# A nanobody against a Halobacteriovorax lysozyme inhibitor domain

The starting design was a 125-residue nanobody that set all three CDR loops and part of its framework against a C-type lysozyme inhibitor domain-containing protein from an unclassified Halobacteriovorax.

Target sequence: MKLVKLFIISLITSFAFANSTNISCQGEGYSFSVHENKAVIKTLESTYDVSVKQSGANYTGVLKAEGYLGFRFILKGKEGELKLVGPKSVTKKMKCSIIK

Starting design: QVQLQESGGGLVQPGSSLRLSCAASGFTFSNYDMHWVRQAPGKGPEWVSIIDPSGSFTNYATSVKGRFSISRDNPSKTLYLQMNSLRPEDSAVYYCARTDLIDLPMYQLTYKEYRGQGTQVTVSS

Co-folded model of the target and the binder:
Amino acid sequence: MKLVKLFIISLITSFAFANSTNISCQGEGYSFSVHENKAVIKTLESTYDVSVKQSGANYTGVLKAEGYLGFRFILKGKEGELKLVGPKSVTKKMKCSIIK
Amino acid sequence: QVQLQESGGGLVQPGSSLRLSCAASGFTFSNYDMHWVRQAPGKGPEWVSIIDPSGSFTNYATSVKGRFSISRDNPSKTLYLQMNSLRPEDSAVYYCARTDLIDLPMYQLTYKEYRGQGTQVTVSS
């Protein structure tokens, strides 16, 4: 008998267009930047190059490191929130620039 | 039913090696990411390593990189952790786990974890 925790994977199917809105975000010692369908996530431990999908203000993908399984970022104007999802989760607030 | 059974722990001296095994049943083992997690007395769980379904992608906690190696044998439904250059701070109960990341509507991420009863590793001089 083992305790089961429910864990969510985001498989975003809304790629009507090939590219995400490019952003550069930093906050609380972390960073999250997006170029087309790729993101760079910098944590306190390391930097990760990952695939990303955007749907509206939401950016999601897989991150299999540091005990995480996935990530979600929500953009609100020039601010945003990065959540790293796993057995423990981390949430970081950030300030962003839109990159042309 | 998902069942996971760890084995191969023991009492060893610093610098020793151990190989842990995890026998899986009740699910299609070759379809899932598998993890090792450990927990020392008085501490919260610490993630150790992940391996993908094919075995081609692995990753490790910084504290064990270069010393531990995760592997799997899909035909025998067995997960392994090779632990080399063991240190006293590696002493813990080691659990294998299947962890599913589940997407809910509105891009909410959650996870579901299944793990075994654990196997004790004690590294003592």

Numbering is sequential along each chain. All structures and outcomes were computed, with none measured experimentally.

The binder's Asp33, Ile50, Phe57 and Asn59 gathered around target Lys64, while framework Trp47 lay against the adjoining loop. CDR3 covered target Leu69 and the neighbouring strands. Each round mutated the best design so far, called the template.

## CDR3 and the surface around target Leu69

Round 1 made Ile102Val+Lys112Phe, at positions without lasting target contact. The variant's predicted binding underperformed the template. It could not be placed reliably, so contacts offered no explanation.

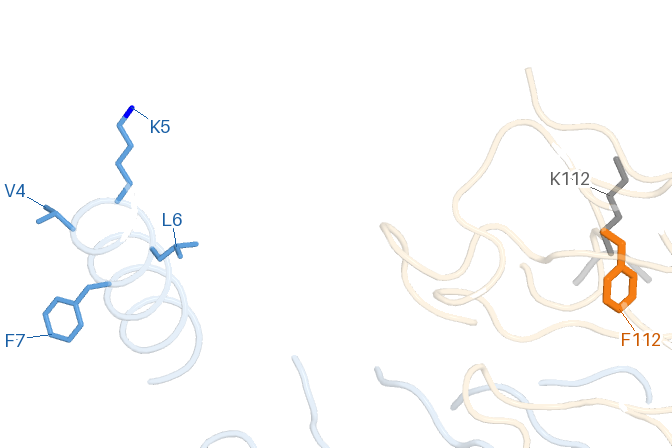
Lys112Phe near target Lys5 and Phe7, with the old side chain gray, the new one orange and target residues blue. Each close-up shows one of several predicted models, with close polar atoms joined by dashes; the text counts only contacts that most of the models share.

In round 2, Tyr111Asp replaced a ring resting on target Gly86 and Pro87. As a result, predicted affinity decreased. No dependable pose emerged, but a short, charged side chain probably made a poor substitute for that packing.

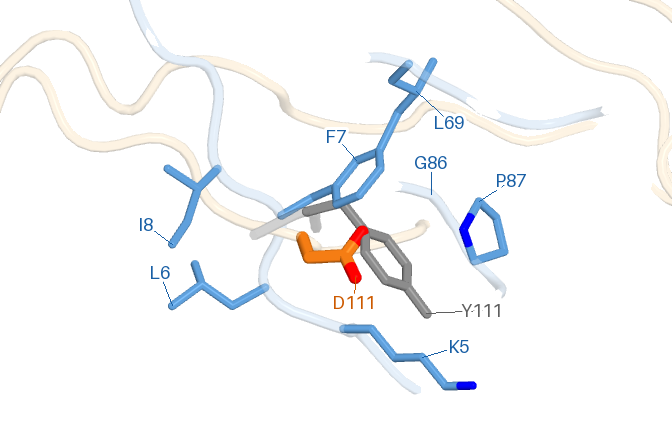
Tyr111Asp, overlaid on the earlier pose, beside target Gly86 and Pro87.

Round 3 tried Thr99Leu, where threonine touched target Leu69. With this mutation, engagement was expected to be greatly enhanced, and the variant became the template. The pose shifted, and leucine reached both Leu69 and Pro87 on the target. Its larger, nonpolar side chain presumably suited this hydrophobic patch.

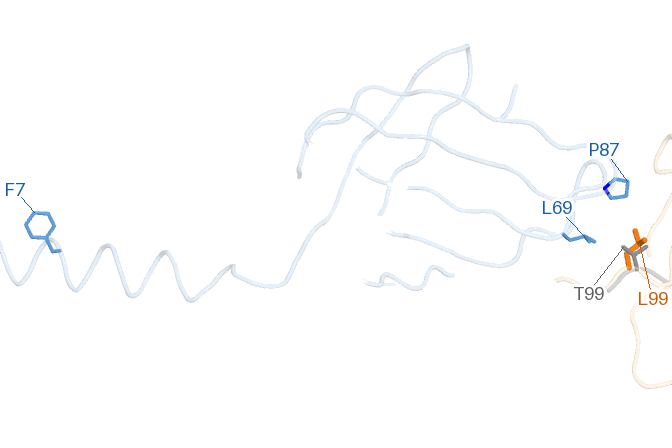
Thr99Leu beside target Leu69 and Pro87.

Round 4, Leu99Trp+Tyr111Ser, changed two residues that now both touched target Leu69 and Pro87. Modelled binding fell far below the template's. The pose was uncertain; tryptophan may have crowded the patch, or serine left it uncovered.

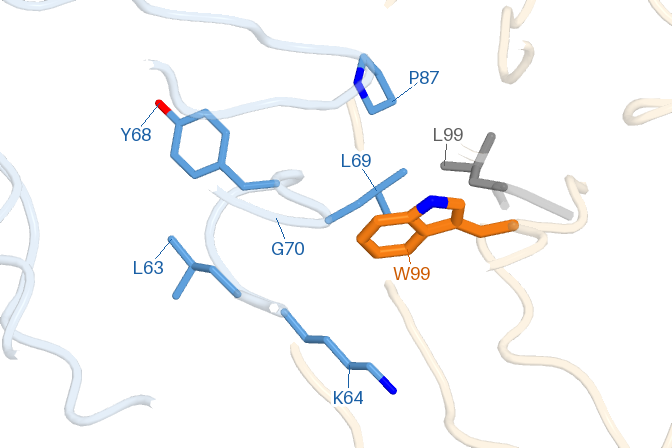
Leu99Trp, overlaid on the earlier pose, near target Leu69 and Pro87.

Round 5 altered the same contacts with Leu99Thr+Tyr111Ser. Predicted affinity decreased sharply. Again there was no trustworthy pose, though undoing round 3 and removing a ring plausibly cost nonpolar packing.

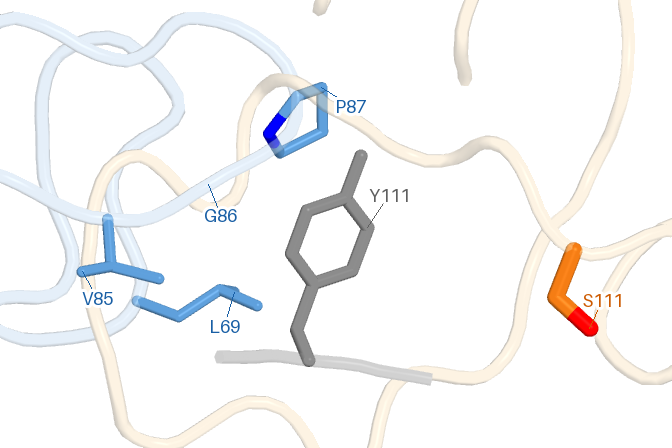
Tyr111Ser, overlaid on the earlier pose, near target Leu69 and Pro87.

## Along the target's Lys64 loop and adjacent strands

Round 6 introduced Phe57Trp+Tyr111Ile. The phenylalanine had leaned on target Lys64, and the tyrosine on target Leu69, Gly86 and Pro87. Engagement was predicted to be impaired. Tryptophan kept its contact, and isoleucine exchanged target Pro87 for Val85, while binder Ile50 and Asn59 let go of target Lys64. Either mutation could have been responsible.

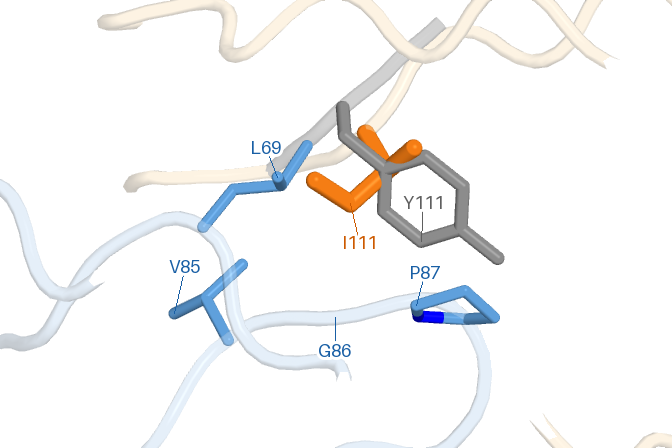
Tyr111Ile among target Leu69, Val85, Gly86 and Pro87.

Round 7, Phe57Tyr, added a hydroxyl to the ring against target Lys64. The variant outperformed the template in predicted binding and replaced it. Tyrosine kept the packing and hydrogen-bonded to that lysine's backbone, a likely source of the gain, although binder Asn59 lost its own bond there. Binder Asp33, Trp47 and Asn59 also gained packing.

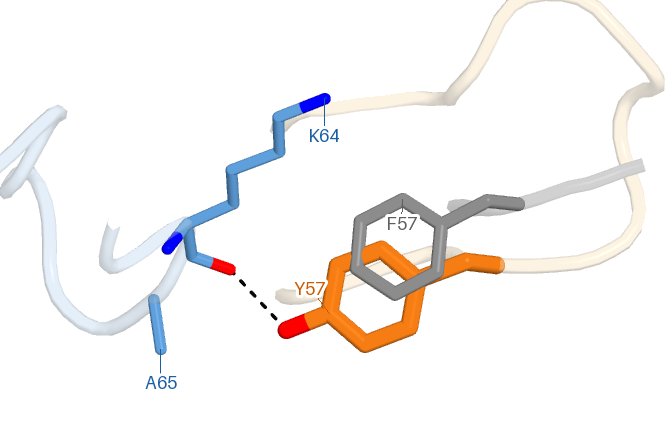
Phe57Tyr beside target Lys64 and Ala65.

In round 8, Leu101Trp enlarged a residue lying on target Leu69 and Gly70. Computed affinity dropped steeply as a result. Tryptophan additionally reached target Val85, but binder Leu109 traded target Gly70 and Phe71 for Arg72, and binder Tyr107 left target Asn58. The bulky ring apparently displaced its neighbours.

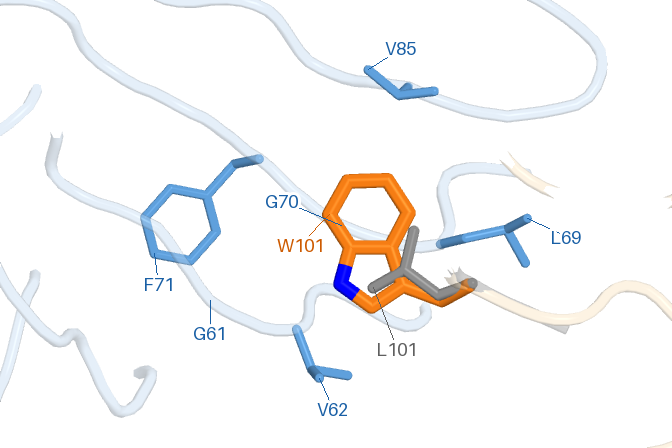
Leu101Trp near target Leu69, Gly70 and Val85.

Round 9 made Asn59Asp+Asp103Asn. The asparagine had touched target Ala65 and bonded to the backbone of target Glu66; the aspartate had grazed target Lys53. Engagement was expected to be preserved, and the template stayed. Only the backbone bond survived, suggesting that the other contacts contributed little.

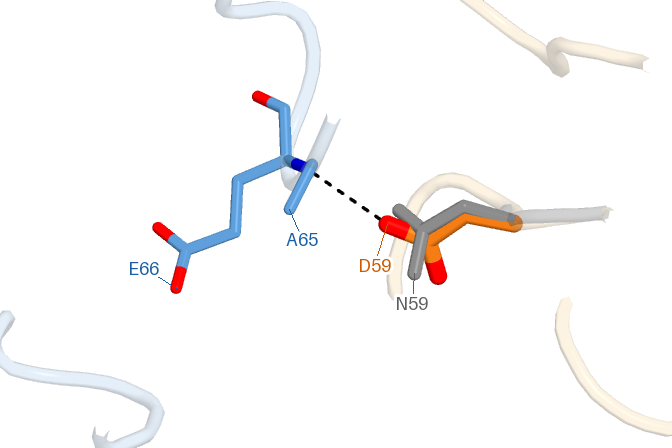
Asn59Asp by target Ala65 and Glu66, with the old binder overlaid on the new pose.

## The target's Arg72 and Lys64 flanks

Round 10 tested Tyr107Gln+Thr110Val. The tyrosine lay against target Asn58 and bonded through its own backbone to target Arg72, while the threonine brushed target Val85. Predicted binding paralleled the template, which was kept. These contacts all persisted, so they apparently needed no ring.

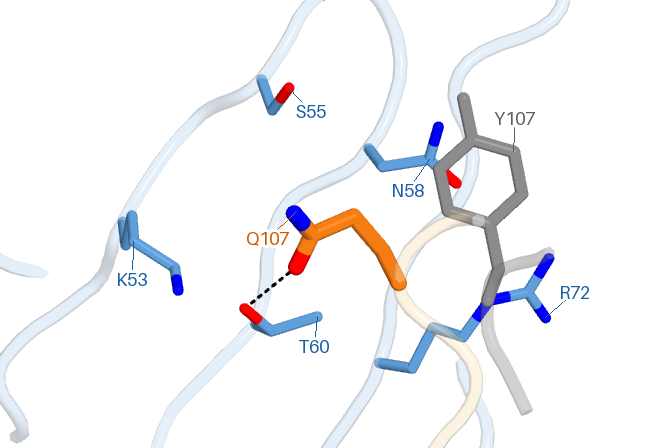
Tyr107Gln near target Asn58 and Arg72.

Round 11, Tyr57Trp+Tyr107Phe, replaced the tyrosines at target Lys64 and Asn58, respectively. Modelled affinity decreased. Phenylalanine kept its position's contacts and added packing on target Arg72, but tryptophan lost the bond to target Lys64, and binder Asn59 disengaged. Suspicion fell on Trp57, as shared with round 6, though it was never tested alone.

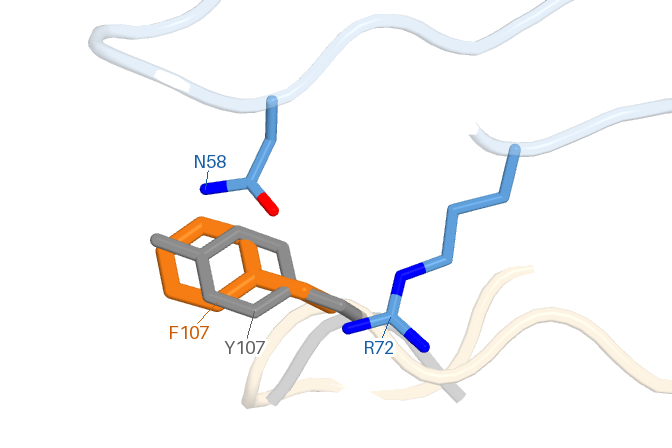
Tyr107Phe beside target Asn58 and Arg72.

Round 12 brought Asp33Gln+Ile50Trp. Both original residues pressed on target Lys64, the aspartate also forming a salt bridge. Engagement was predicted to be severely impaired. Glutamine only skimmed the lysine, tryptophan settled on target Ala65 and Gly67, and binder Tyr57 lost its hold. Lost charge, added bulk or both probably broke up the cluster.

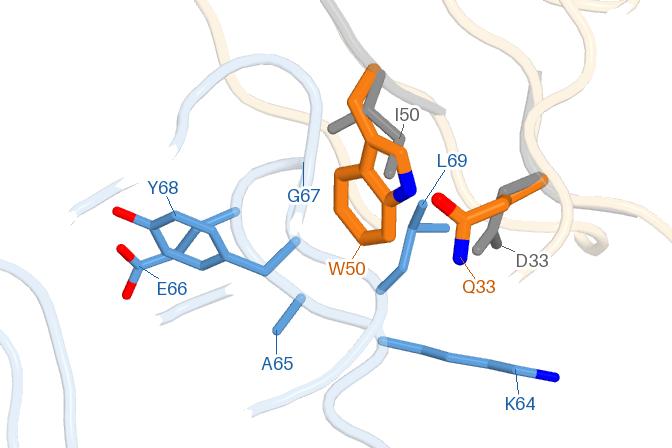
Asp33Gln+Ile50Trp along target Lys64 to Leu69, with the old binder overlaid on the new pose.

In round 13, Tyr107Asp changed the residue meeting target Asn58 and Arg72. The variant roughly matched the template in computed binding and was not carried forward. Aspartate retained just a faint contact with target Arg72, implying that little depended on this position.

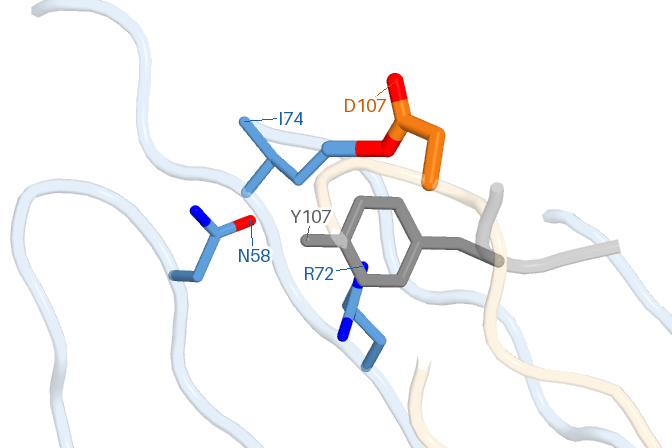
Tyr107Asp near target Asn58, Arg72 and Ile74.

## The target's lysines and their polar neighbours

Round 14 combined Asp103Glu+Met106Gly. The aspartate scarcely reached target Lys53, and the methionine had no stable partner. Predicted affinity increased, making this the template. Glutamate formed a salt bridge with that lysine, and glycine lightly touched target Arg72. Glutamate's extra methylene plausibly supplied the reach, but the two mutations were not separated.

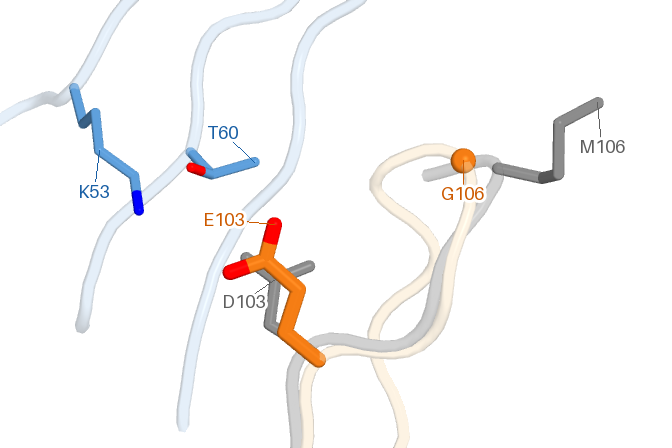
Asp103Glu+Met106Gly near target Lys53 and Thr60.

Round 15, Asp33Glu+Tyr111Phe, altered the salt-bridge partner of target Lys64 and the ring over target Leu69, Gly86 and Pro87. Engagement was expected to be greatly impaired. The bridge and ring contacts remained, yet binder Glu33 and Tyr57 did not pack against the lysine, and binder Asn59 lost its contacts. Here a longer acid may have disturbed a close fit, though the missing hydroxyl could also have mattered.

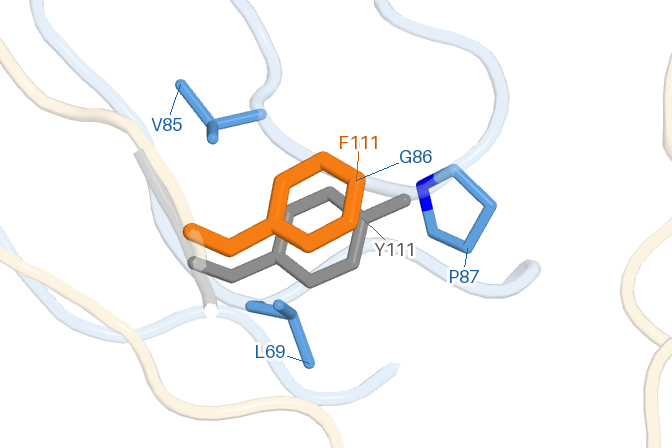
Tyr111Phe beside target Leu69, Gly86 and Pro87.

In round 16, Asp33Lys reversed the charge paired with target Lys64. Predicted binding underperformed the template by a wide margin. The salt bridge vanished, leaving glancing contacts with target Val62 and Lys64, and binder Trp47 and Asn59 also lost interactions. The two positive charges probably repelled each other.

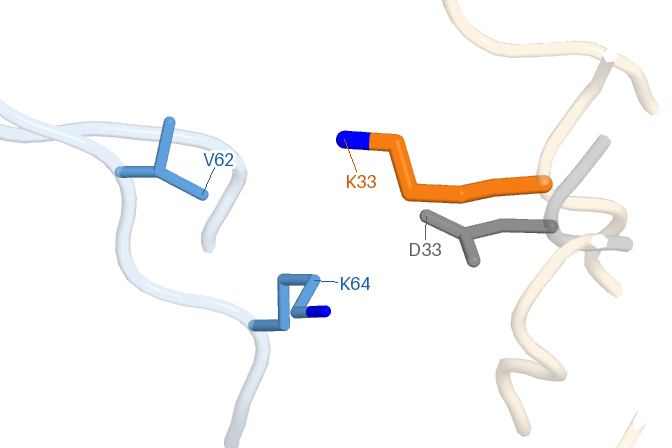
Asp33Lys near target Val62 and Lys64.

Round 17 made Tyr107Phe+Thr110Val. In this template, the tyrosine lay across target Ser55, Asn58 and Thr60, hydrogen-bonding to the serine, while the threonine grazed target Val85. Computed affinity held, and the template stood. Only the hydrogen bond disappeared; it may have offered little advantage over bonding to water.

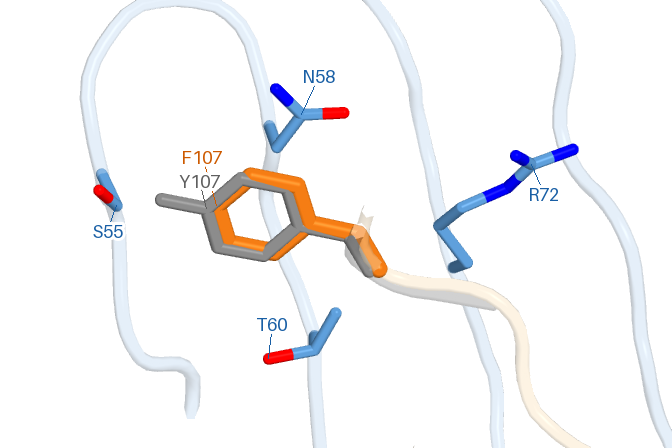
Tyr107Phe beside target Ser55, Asn58 and Thr60.

Round 18, Asn59Thr, shortened the residue touching target Ala65 and bonded to the backbone of target Glu66. Engagement was predicted to be preserved, and the mutation was not adopted. Threonine merely brushed the loop, suggesting that even the bond retained in round 9 was dispensable.

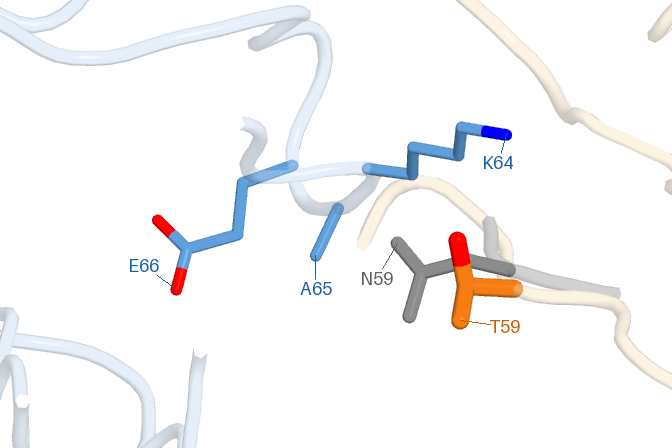
Asn59Thr near target Lys64, Ala65 and Glu66.

## The whole interface

The best design came from round 14 and carried Phe57Tyr+Thr99Leu+Asp103Glu+Met106Gly. Its predicted binding far exceeded the starting design's, and its interface was modelled with confidence.

Final design: QVQLQESGGGLVQPGSSLRLSCAASGFTFSNYDMHWVRQAPGKGPEWVSIIDPSGSYTNYATSVKGRFSISRDNPSKTLYLQMNSLRPEDSAVYYCARLDLIELPGYQLTYKEYRGQGTQVTVSS

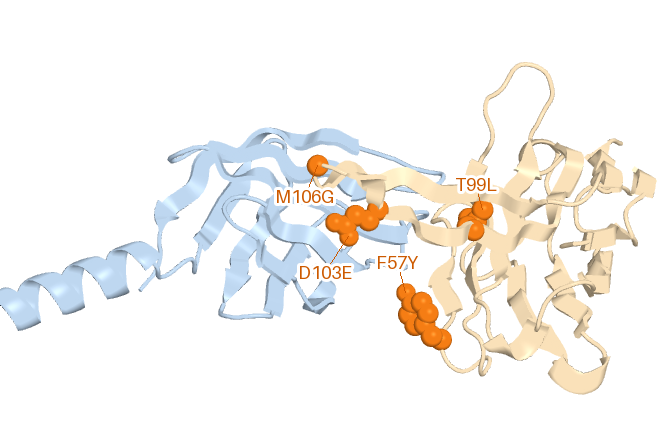
The final complex, with the target pale blue, the binder pale orange and side chains that differ from the start as orange spheres.

The predictions favored a binder anchored in two places. Around target Lys64, they preferred a short acid at binder position 33 and a hydrogen-bonding tyrosine at 57, with Ile50 alongside. Over target Leu69 and Pro87, they preferred moderate nonpolar bulk, supplied by the binder's Leu99, Leu101 and the ring of Tyr111. Binder Glu103, reaching target Lys53, was favored together with Gly106, whereas binder positions 59, 107 and 110 tolerated substitution.

The clearest things to avoid were a positive charge at binder position 33 and tryptophan at 101, followed by aspartate at 111. Tryptophan at 50, 57 or 99, and other replacements at 33 or 111, also appeared only in variants with poorer predicted binding, though always alongside another mutation.